A nanobody against a MoaD/ThiS family protein, mutation by mutation

The target is a MoaD/ThiS family protein from a Euryarchaeota archaeon: MKISFHATVRDIAGISEIELSARTLAELMEALEARFGKRLKDMLVKDGRLRDDVVILVNGQNISHSKGLETELRPEDDIAIFPPVSGG
The starting nanobody, numbered sequentially from its first residue: EVQLVESGGGLVQPGGSLRLSCAASDYPISTYTMGWYRQAPGKGREFVAAIEWYGATVYADSVKGRFTISRDNSKNTVYLQMNSLRAEDTAVYYCAALGTTDDYETYWGQGTQVTVSS

Co-folded model of the target and the binder:
């Protein structure tokens, strides 16, 4: 699937997009850690769950408040990853 | 630190259009990812759209095809053109400058109310 990185996630990944394979969002987080290091994964995941206020869009749908890491992924999916936001 | 002020909200009938503006001051937005978020009464803050400094855009599925985010770095301003408005678009709309690796802080405007009512 195509993964796009935005804001500080892009800066830490060092690229704006990549193609990876994963069956679930949890598997994708492990693949991202393996490729880009613990710092990238730790921006998104804490204590086995997506961090609060992280926005991950699967085909434009924010899954952070639904199935989260259990979200099933398909090879044709388009995934956009934003860092957690602060303040408000 | 960047300061953001939203404008352009108001009351509009379903199917109507509004254009929101987010004027930035005290720091250029040219290197920031800029975003629009919204919050309806009794709901959490919801991602609407974002635009990278190099022009790439991302939209929530609920607004795709109806809303267009754009930026004008020479005016230090971000826009949200909202067409085909629906009742469920009713919310306070917030502009945000997302953090950078030099400054992880998110900067928010105070918001502008959009009400879509027949």
């Amino acid at each position: 699937m195509k993964i796009s990185f935005h804001a500080t996630v892009r800066d830490i990944a060092g690229i704006s997009e990549i193609e990876l394979s994963a069956r679930t969002l949890a598997e994708l987080m492990e693949a991202l850690e393996a490729r880009f290091g613990k710092r990238l994964k730790d921006m998104l995941v804490k204590d086995g769950r997506l961090r609060d206020d992280v926005v991950i869009l699967v085909n434009g749908q924010n899954i952070s408040h639904s199935k989260g890491l259990e979200t099933e992924l398909r090879p044709e999916d388009d995934i956009a990853i934003f860092p957690p936001v602060s303040g408000g | 630190e960047v300061q953001l002020v939203e404008s352009g909200g108001g009351l509009v009938q379903p199917g109507g259009s509004l254009r929101l503006s987010c004027a930035a001051s005290d720091y250029p937005i040219s290197t920031y990812t800029m975003g629009w978020y919204r919050q309806a009464p009794g709901k959490g803050r919801e991602f609407v759209a974002a635009i990278e400094w190099y022009g790439a855009t991302v939209y929530a599925d609920s607004v795709k095809g109806r809303f267009t985010i754009s930026r004008d770095n020479s005016k230090n301003t971000v826009y949200l053109q909202m067409n085909s408005l629906r009742a469920e678009d009713t919310a306070v709309y917030y502009c945000a400058a997302l953090g950078t690796t030099d400054d992880y802080e998110t900067y928010w405007g105070q918001g502008t109310q959009v009400t879509v009512s027949s």

All the structures here, and every effect on binding, are computed predictions; none has been measured.

Step 1. The mutations are Y to L at position 59, at the end of CDR2, and L to M at position 98, in CDR3. In the starting design, Y59 only grazes the target's L57 and G60, while L98 packs against A7 and F82. Predicted affinity is lower with the pair, so the starting design remains the reference. L59 keeps the same light contacts, but M98 now packs on V85 instead of A7 and F82. Nearby, T101 gains hydrogen bonds to the target's D11 through both backbone and side chain, while T106 loses its packing on S86 and its side-chain hydrogen bond to that residue's backbone. The lost apolar contact at position 98 may contribute, though the pair cannot be separated here.

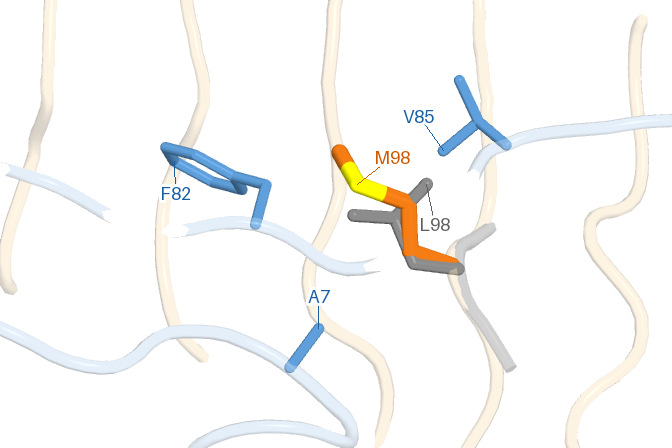
L98M beside the target's A7, F82 and V85, with the old side chain in gray, the new one in orange and the target in blue. Dashes in these pictures mark polar contacts in a single prediction; the text follows the consensus of the predictions, so the two can differ.

Step 2. Two CDR3 mutations come together: G to E at position 99 and T to V at position 106. G99 lightly touches the target's A7 and T8. T106 does much more: it packs on V85 and S86, its backbone hydrogen-bonds to S86, and its side chain hydrogen-bonds to both the backbone and the side chain of S86. The modelled interface deteriorates sharply, and the reference is unchanged. The model gives no reliable placement for the variant, so there are no new contacts to read. Valine is close to threonine in size but has no hydroxyl, so losing the side-chain hydrogen bonds to S86 is a plausible factor.

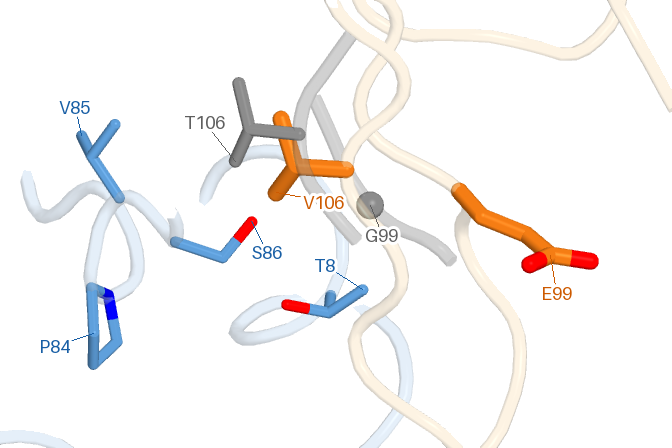
T106V and G99E near the target's T8, P84, V85 and S86.

Step 3. Y to L at position 59 appears again, now with Y to F at position 104 in CDR3. Y59 still makes only light contact with L57 and G60, and Y104 hydrogen-bonds to the target's R39. Predicted affinity rises, and the design carrying L59 and F104 becomes the reference. F104 gives up the bond to R39 and packs instead on T8 and I12, while L59 just touches G60. Without its hydroxyl, the ring may be better suited to an apolar contact with I12, but the gain belongs to the pair.

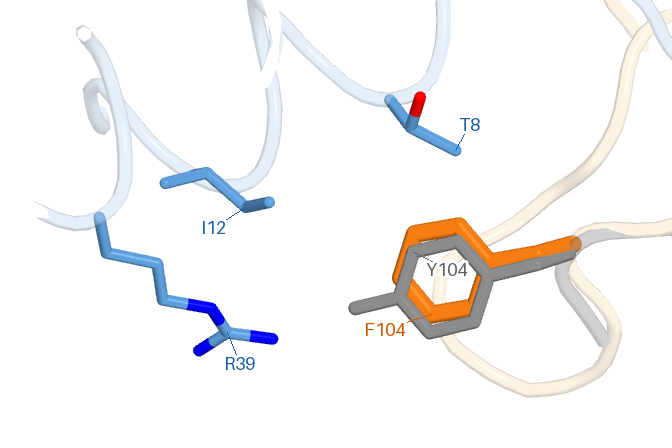
Y104F with the target's T8, I12 and R39.

Step 4. The mutations are T to A at position 100 and F to L at position 104, both in CDR3. T100 lightly touches the target's T8, and F104 packs on T8 and I12. Computed binding goes down by a large margin, and the reference stays as it was. The variant has no trustworthy modelled pose. Leucine is apolar but lacks an aromatic ring, so a loss of flat packing surface is one possible reason.

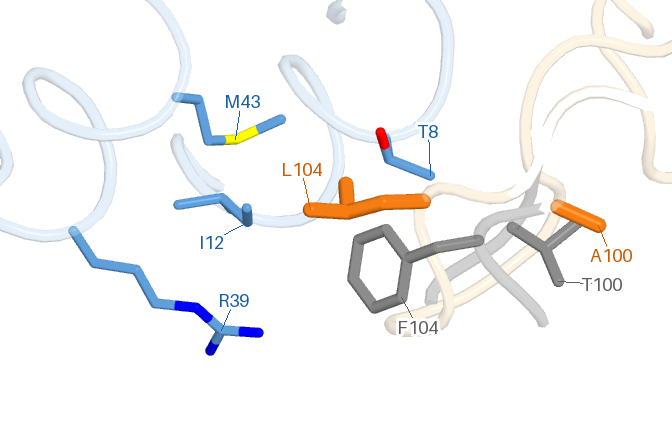
F104L and T100A near the target's T8, I12, R39 and M43.

Step 5. In CDR2, E changes to D at position 52 and W to D at position 53. E52 is a busy residue: it forms a salt bridge with the target's R10, packs on and hydrogen-bonds to H6, and hydrogen-bonds to the backbone of A7. W53 only skims R10. Predicted affinity falls steeply, leaving the reference in place. D52 keeps the salt bridge but loses the contacts with H6 and A7, and D53 adds a salt bridge of its own to R10. Aspartate is one carbon shorter than glutamate, which probably costs it reach, and the extra charge at position 53 does not make up the difference.

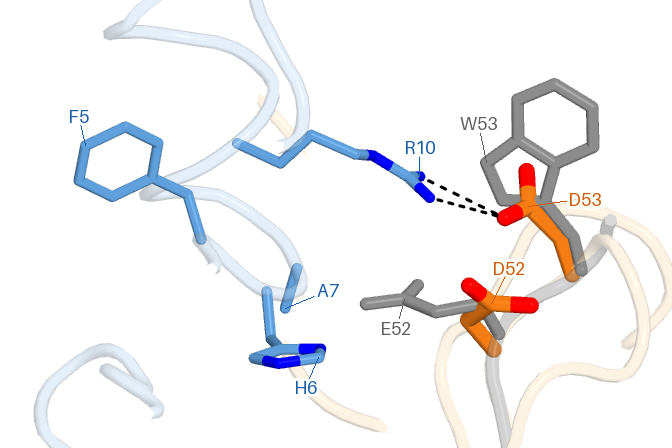
E52D and W53D around the target's F5, H6, A7 and R10.

Step 6. V to T at position 58 and L to I at position 59 change neighbors in CDR2. V58 packs on the target's H6 and F82; L59 barely reaches G60. The modelled interface is much worse, and neither mutation is kept. No dependable pose supports a contact-by-contact account. Threonine is similar in size to valine but more polar, which may suit the face of F82 less well.

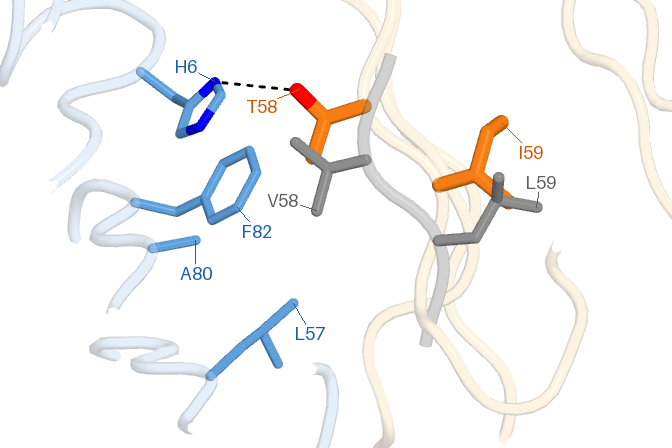
V58T and L59I near the target's H6, L57, A80 and F82.

Step 7. The mutations are V to L at position 58 and F to Y at position 104, the second restoring the starting residue. V58 packs on H6 and F82, and F104 on T8 and I12. Computed binding drops heavily, so V58 and F104 stay in the reference. The variant's placement is too uncertain to interpret. Leucine is larger than valine and may fit less easily against H6 and F82, but the returning hydroxyl at position 104 could matter as well.

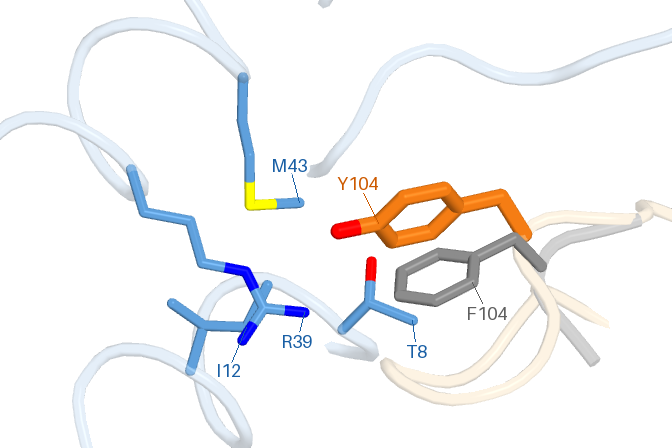
F104Y, laid onto the earlier design's pose, with the target's T8, I12, R39 and M43.

Step 8. V to F at position 58 is paired with T to D at position 101 in CDR3. V58 has its usual packing on H6 and F82, and T101 packs on the target's D11. Predicted affinity is far lower, and the reference does not change. The model again offers no confident arrangement. An aspartate at position 101 would put a negative charge near the like-charged D11, a likely source of repulsion, though the bulky phenylalanine may also contribute.

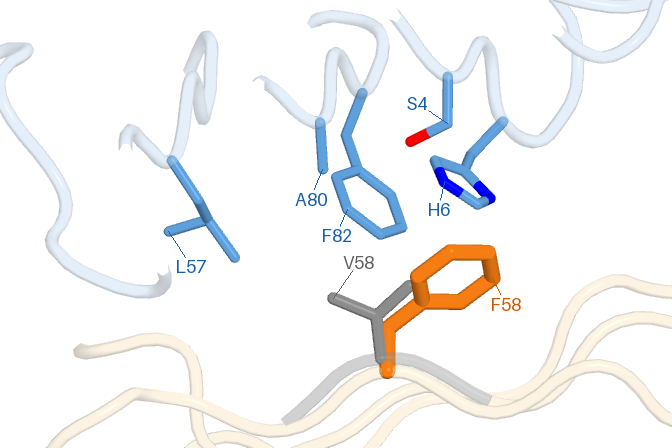
V58F, laid onto the earlier design's pose, near the target's S4, H6, L57, A80 and F82.

Step 9. Adjacent CDR3 residues change, L to P at position 98 and G to Q at position 99. L98 packs on the target's A7 and F82, while G99 makes slight contact with A7 and T8. The result is a severe decline in the modelled interface, and both original residues are retained. No new contacts can be assigned with confidence. Proline is rigid and glycine unusually flexible, so the two mutations together may alter the shapes this loop can adopt.

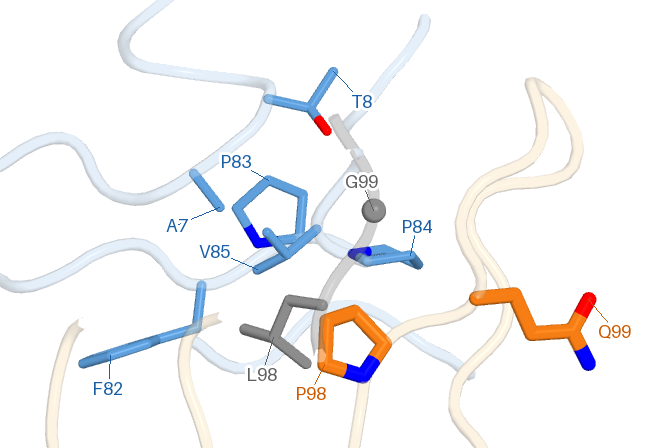
L98P and G99Q near the target's A7, T8, F82, P83, P84 and V85.

Step 10. The mutations are E to H at position 52 and T to N at position 101. E52 holds R10 by a salt bridge and also contacts H6 and the backbone of A7; T101 packs on D11. Computed binding goes down greatly, and the reference carries on unchanged. The predicted pose is not reliable. Histidine cannot supply glutamate's negative charge opposite R10, which is a reasonable suspect, although N101 changes at the same time.

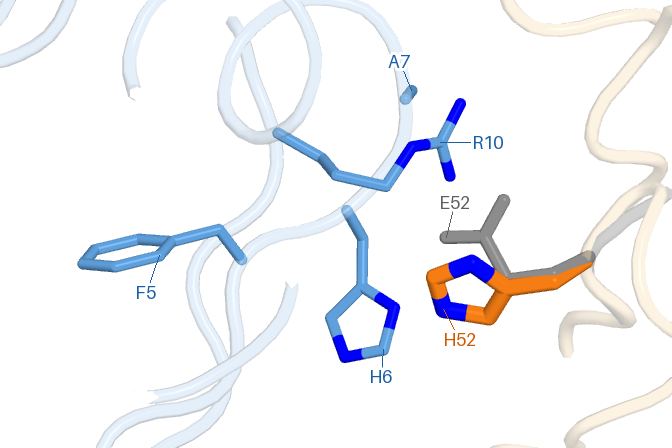
E52H, laid onto the earlier design's pose, with the target's F5, H6, A7 and R10.

Step 11. T to A at position 33, in CDR1, accompanies Y to P at position 54, in CDR2. T33 packs on the target's A7, and Y54 packs on R10. Predicted affinity falls a long way, and neither mutation is carried forward. The contacts cannot be traced in a secure pose. Proline removes the aromatic ring that lies against R10, while alanine leaves less side chain to meet A7; the first is the larger chemical change.

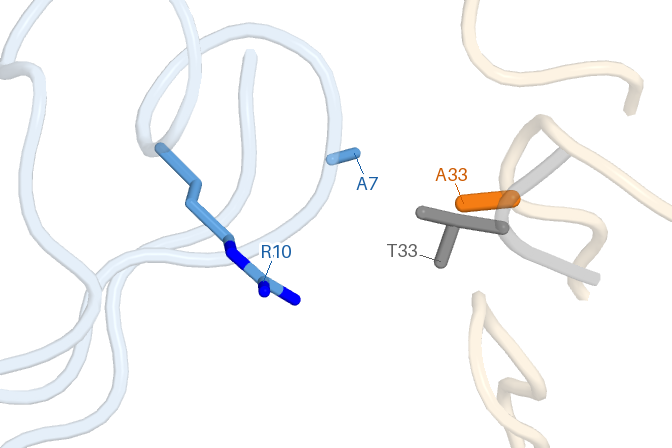
T33A near the target's A7 and R10.

Step 12. W to Y at position 53 and L to Y at position 98 place tyrosines in CDR2 and CDR3. W53 hardly touches R10, and L98 packs on A7 and F82. Predicted affinity is higher, and the design with both tyrosines becomes the new reference. Y53 now packs on R10, and Y98 keeps A7 and F82 while adding P83 and V85. The side chain of framework residue R45 also hydrogen-bonds to the backbone of G87. The broader aromatic contact at position 98 is a likely contributor, but the two mutations are not tested apart.

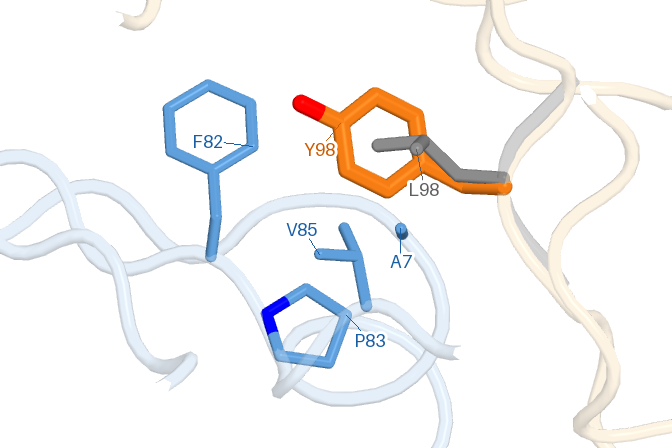
L98Y with the target's A7, F82, P83 and V85.

Step 13. V to F at position 58 and F to Y at position 104 are now combined in the new reference. V58 packs on H6 and F82, and F104 packs on T8. The modelled interface deteriorates severely, so the reference stands. With no confident pose, the contacts do not show which change matters more. The added bulk at position 58 is one candidate.

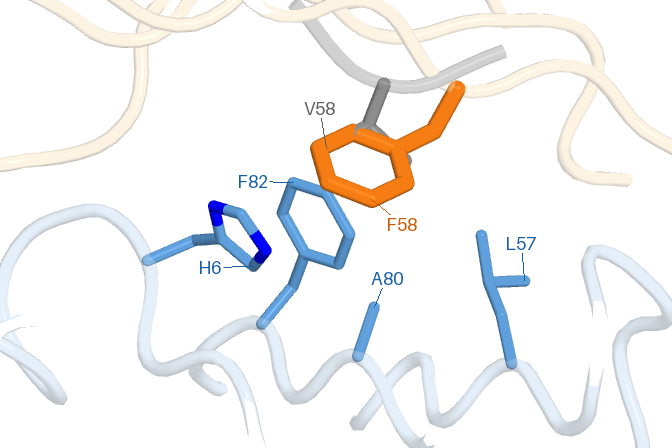
V58F near the target's H6, L57, A80 and F82.

Step 14. Y to K at position 54 in CDR2 joins E to D at position 105 in CDR3. Y54 packs on R10, and E105 lightly meets S86 and G87. Computed binding is much lower, and the reference keeps Y54 and E105. The variant cannot be placed dependably. Lysine brings a positive charge close to the positively charged R10 and removes the aromatic ring, so repulsion there is a sensible inference.

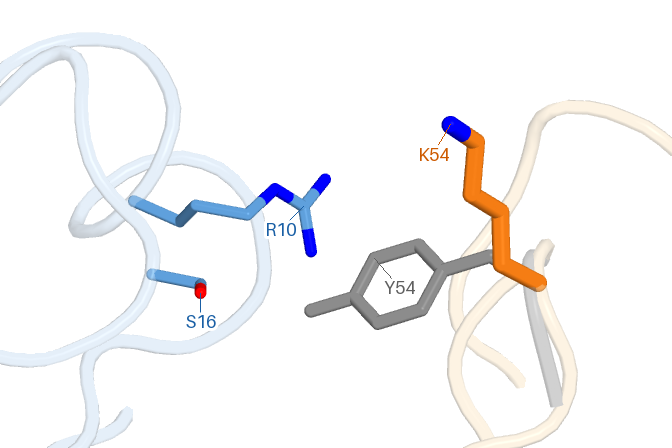
Y54K, laid onto the earlier design's pose, near the target's R10 and S16.

Step 15. The mutations are V to P at position 58 and T to K at position 100. V58 packs on H6 and F82, and T100 lightly touches T8. Predicted affinity falls drastically; the reference is unaltered. Here P58 still packs on H6 and F82, and K100 makes light contact with T8 and D11. Y37 gains packing on V55 and V85, and the F47 backbone gains a hydrogen bond to N62. Against that, R45 loses its bond to the G87 backbone, E52 its salt bridge with R10, and the T106 backbone its hydrogen bond to S86. The lost polar contacts may explain part of the fall, but not which mutation causes it.

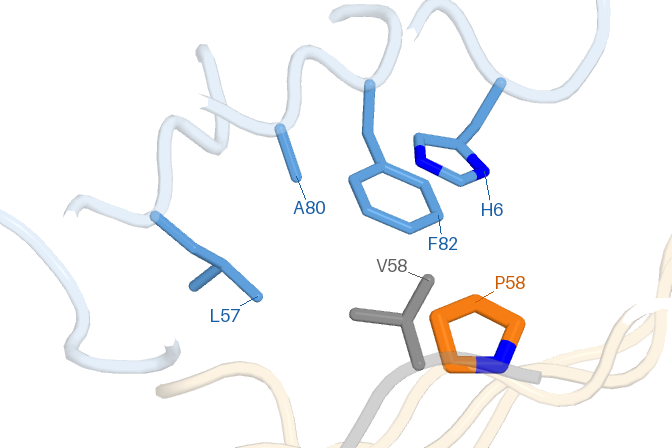
V58P near the target's H6, L57, A80 and F82.

Step 16. Neighboring CDR2 tyrosines change, Y to D at position 53 and Y to N at position 54. Both pack on R10. The modelled interface becomes far worse, and both tyrosines remain in the reference. D53 forms a salt bridge with R10, N54 only brushes it, and Y37 gains packing on V55. The new charge pairing apparently does not compensate for losing two aromatic side chains beside R10.

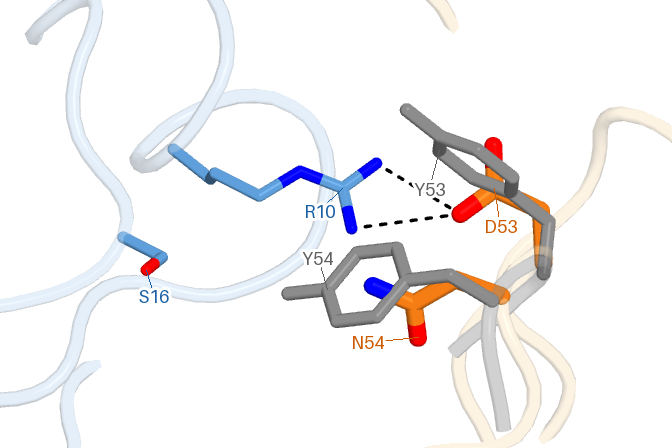
Y54N and Y53D near the target's R10 and S16.

The best design overall is the one from step 12, which carries W53Y, Y59L, L98Y and Y104F and has a much higher predicted affinity than the starting design: EVQLVESGGGLVQPGGSLRLSCAASDYPISTYTMGWYRQAPGKGREFVAAIEYYGATVLADSVKGRFTISRDNSKNTVYLQMNSLRAEDTAVYYCAAYGTTDDFETYWGQGTQVTVSS

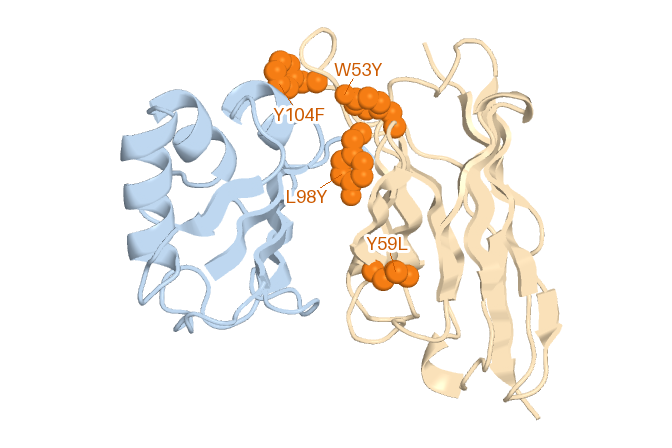
The whole final complex, with the target in pale blue, the binder in pale orange and the side chains that differ from the start as orange spheres.

What the predictions favor for this target is a binder that combines apolar and aromatic packing with a few well-placed polar contacts. Around the target's R10, they favor glutamate at position 52, which also reaches H6 and the A7 backbone, with tyrosines at 53 and 54. Aspartate at 53 falls short in both pairs that include it, despite its salt bridge, and proline, lysine and asparagine at 54 all appear in failing pairs. Against H6 and F82, valine at 58 is the safest choice: threonine, leucine, phenylalanine and proline each accompany a large predicted loss.

In CDR3, a broad aromatic side chain at 98 suits the patch formed by A7, F82, P83 and V85, and phenylalanine at 104 suits T8. Threonine at 106 is worth keeping for its hydrogen bonds to S86, as is threonine at 101 beside D11, where added negative charge looks risky. Small, flexible G99 also seems best left alone. Leucine at 59 appears in both a losing and a winning pair, so its own effect is unclear. Framework residues R45, F47, D61 and W108 contribute contacts too, but no mutation tests them. Because every step changes two residues, these preferences are strongest where several different pairs agree, as at 58 and 54, and weaker where a position is tried only once.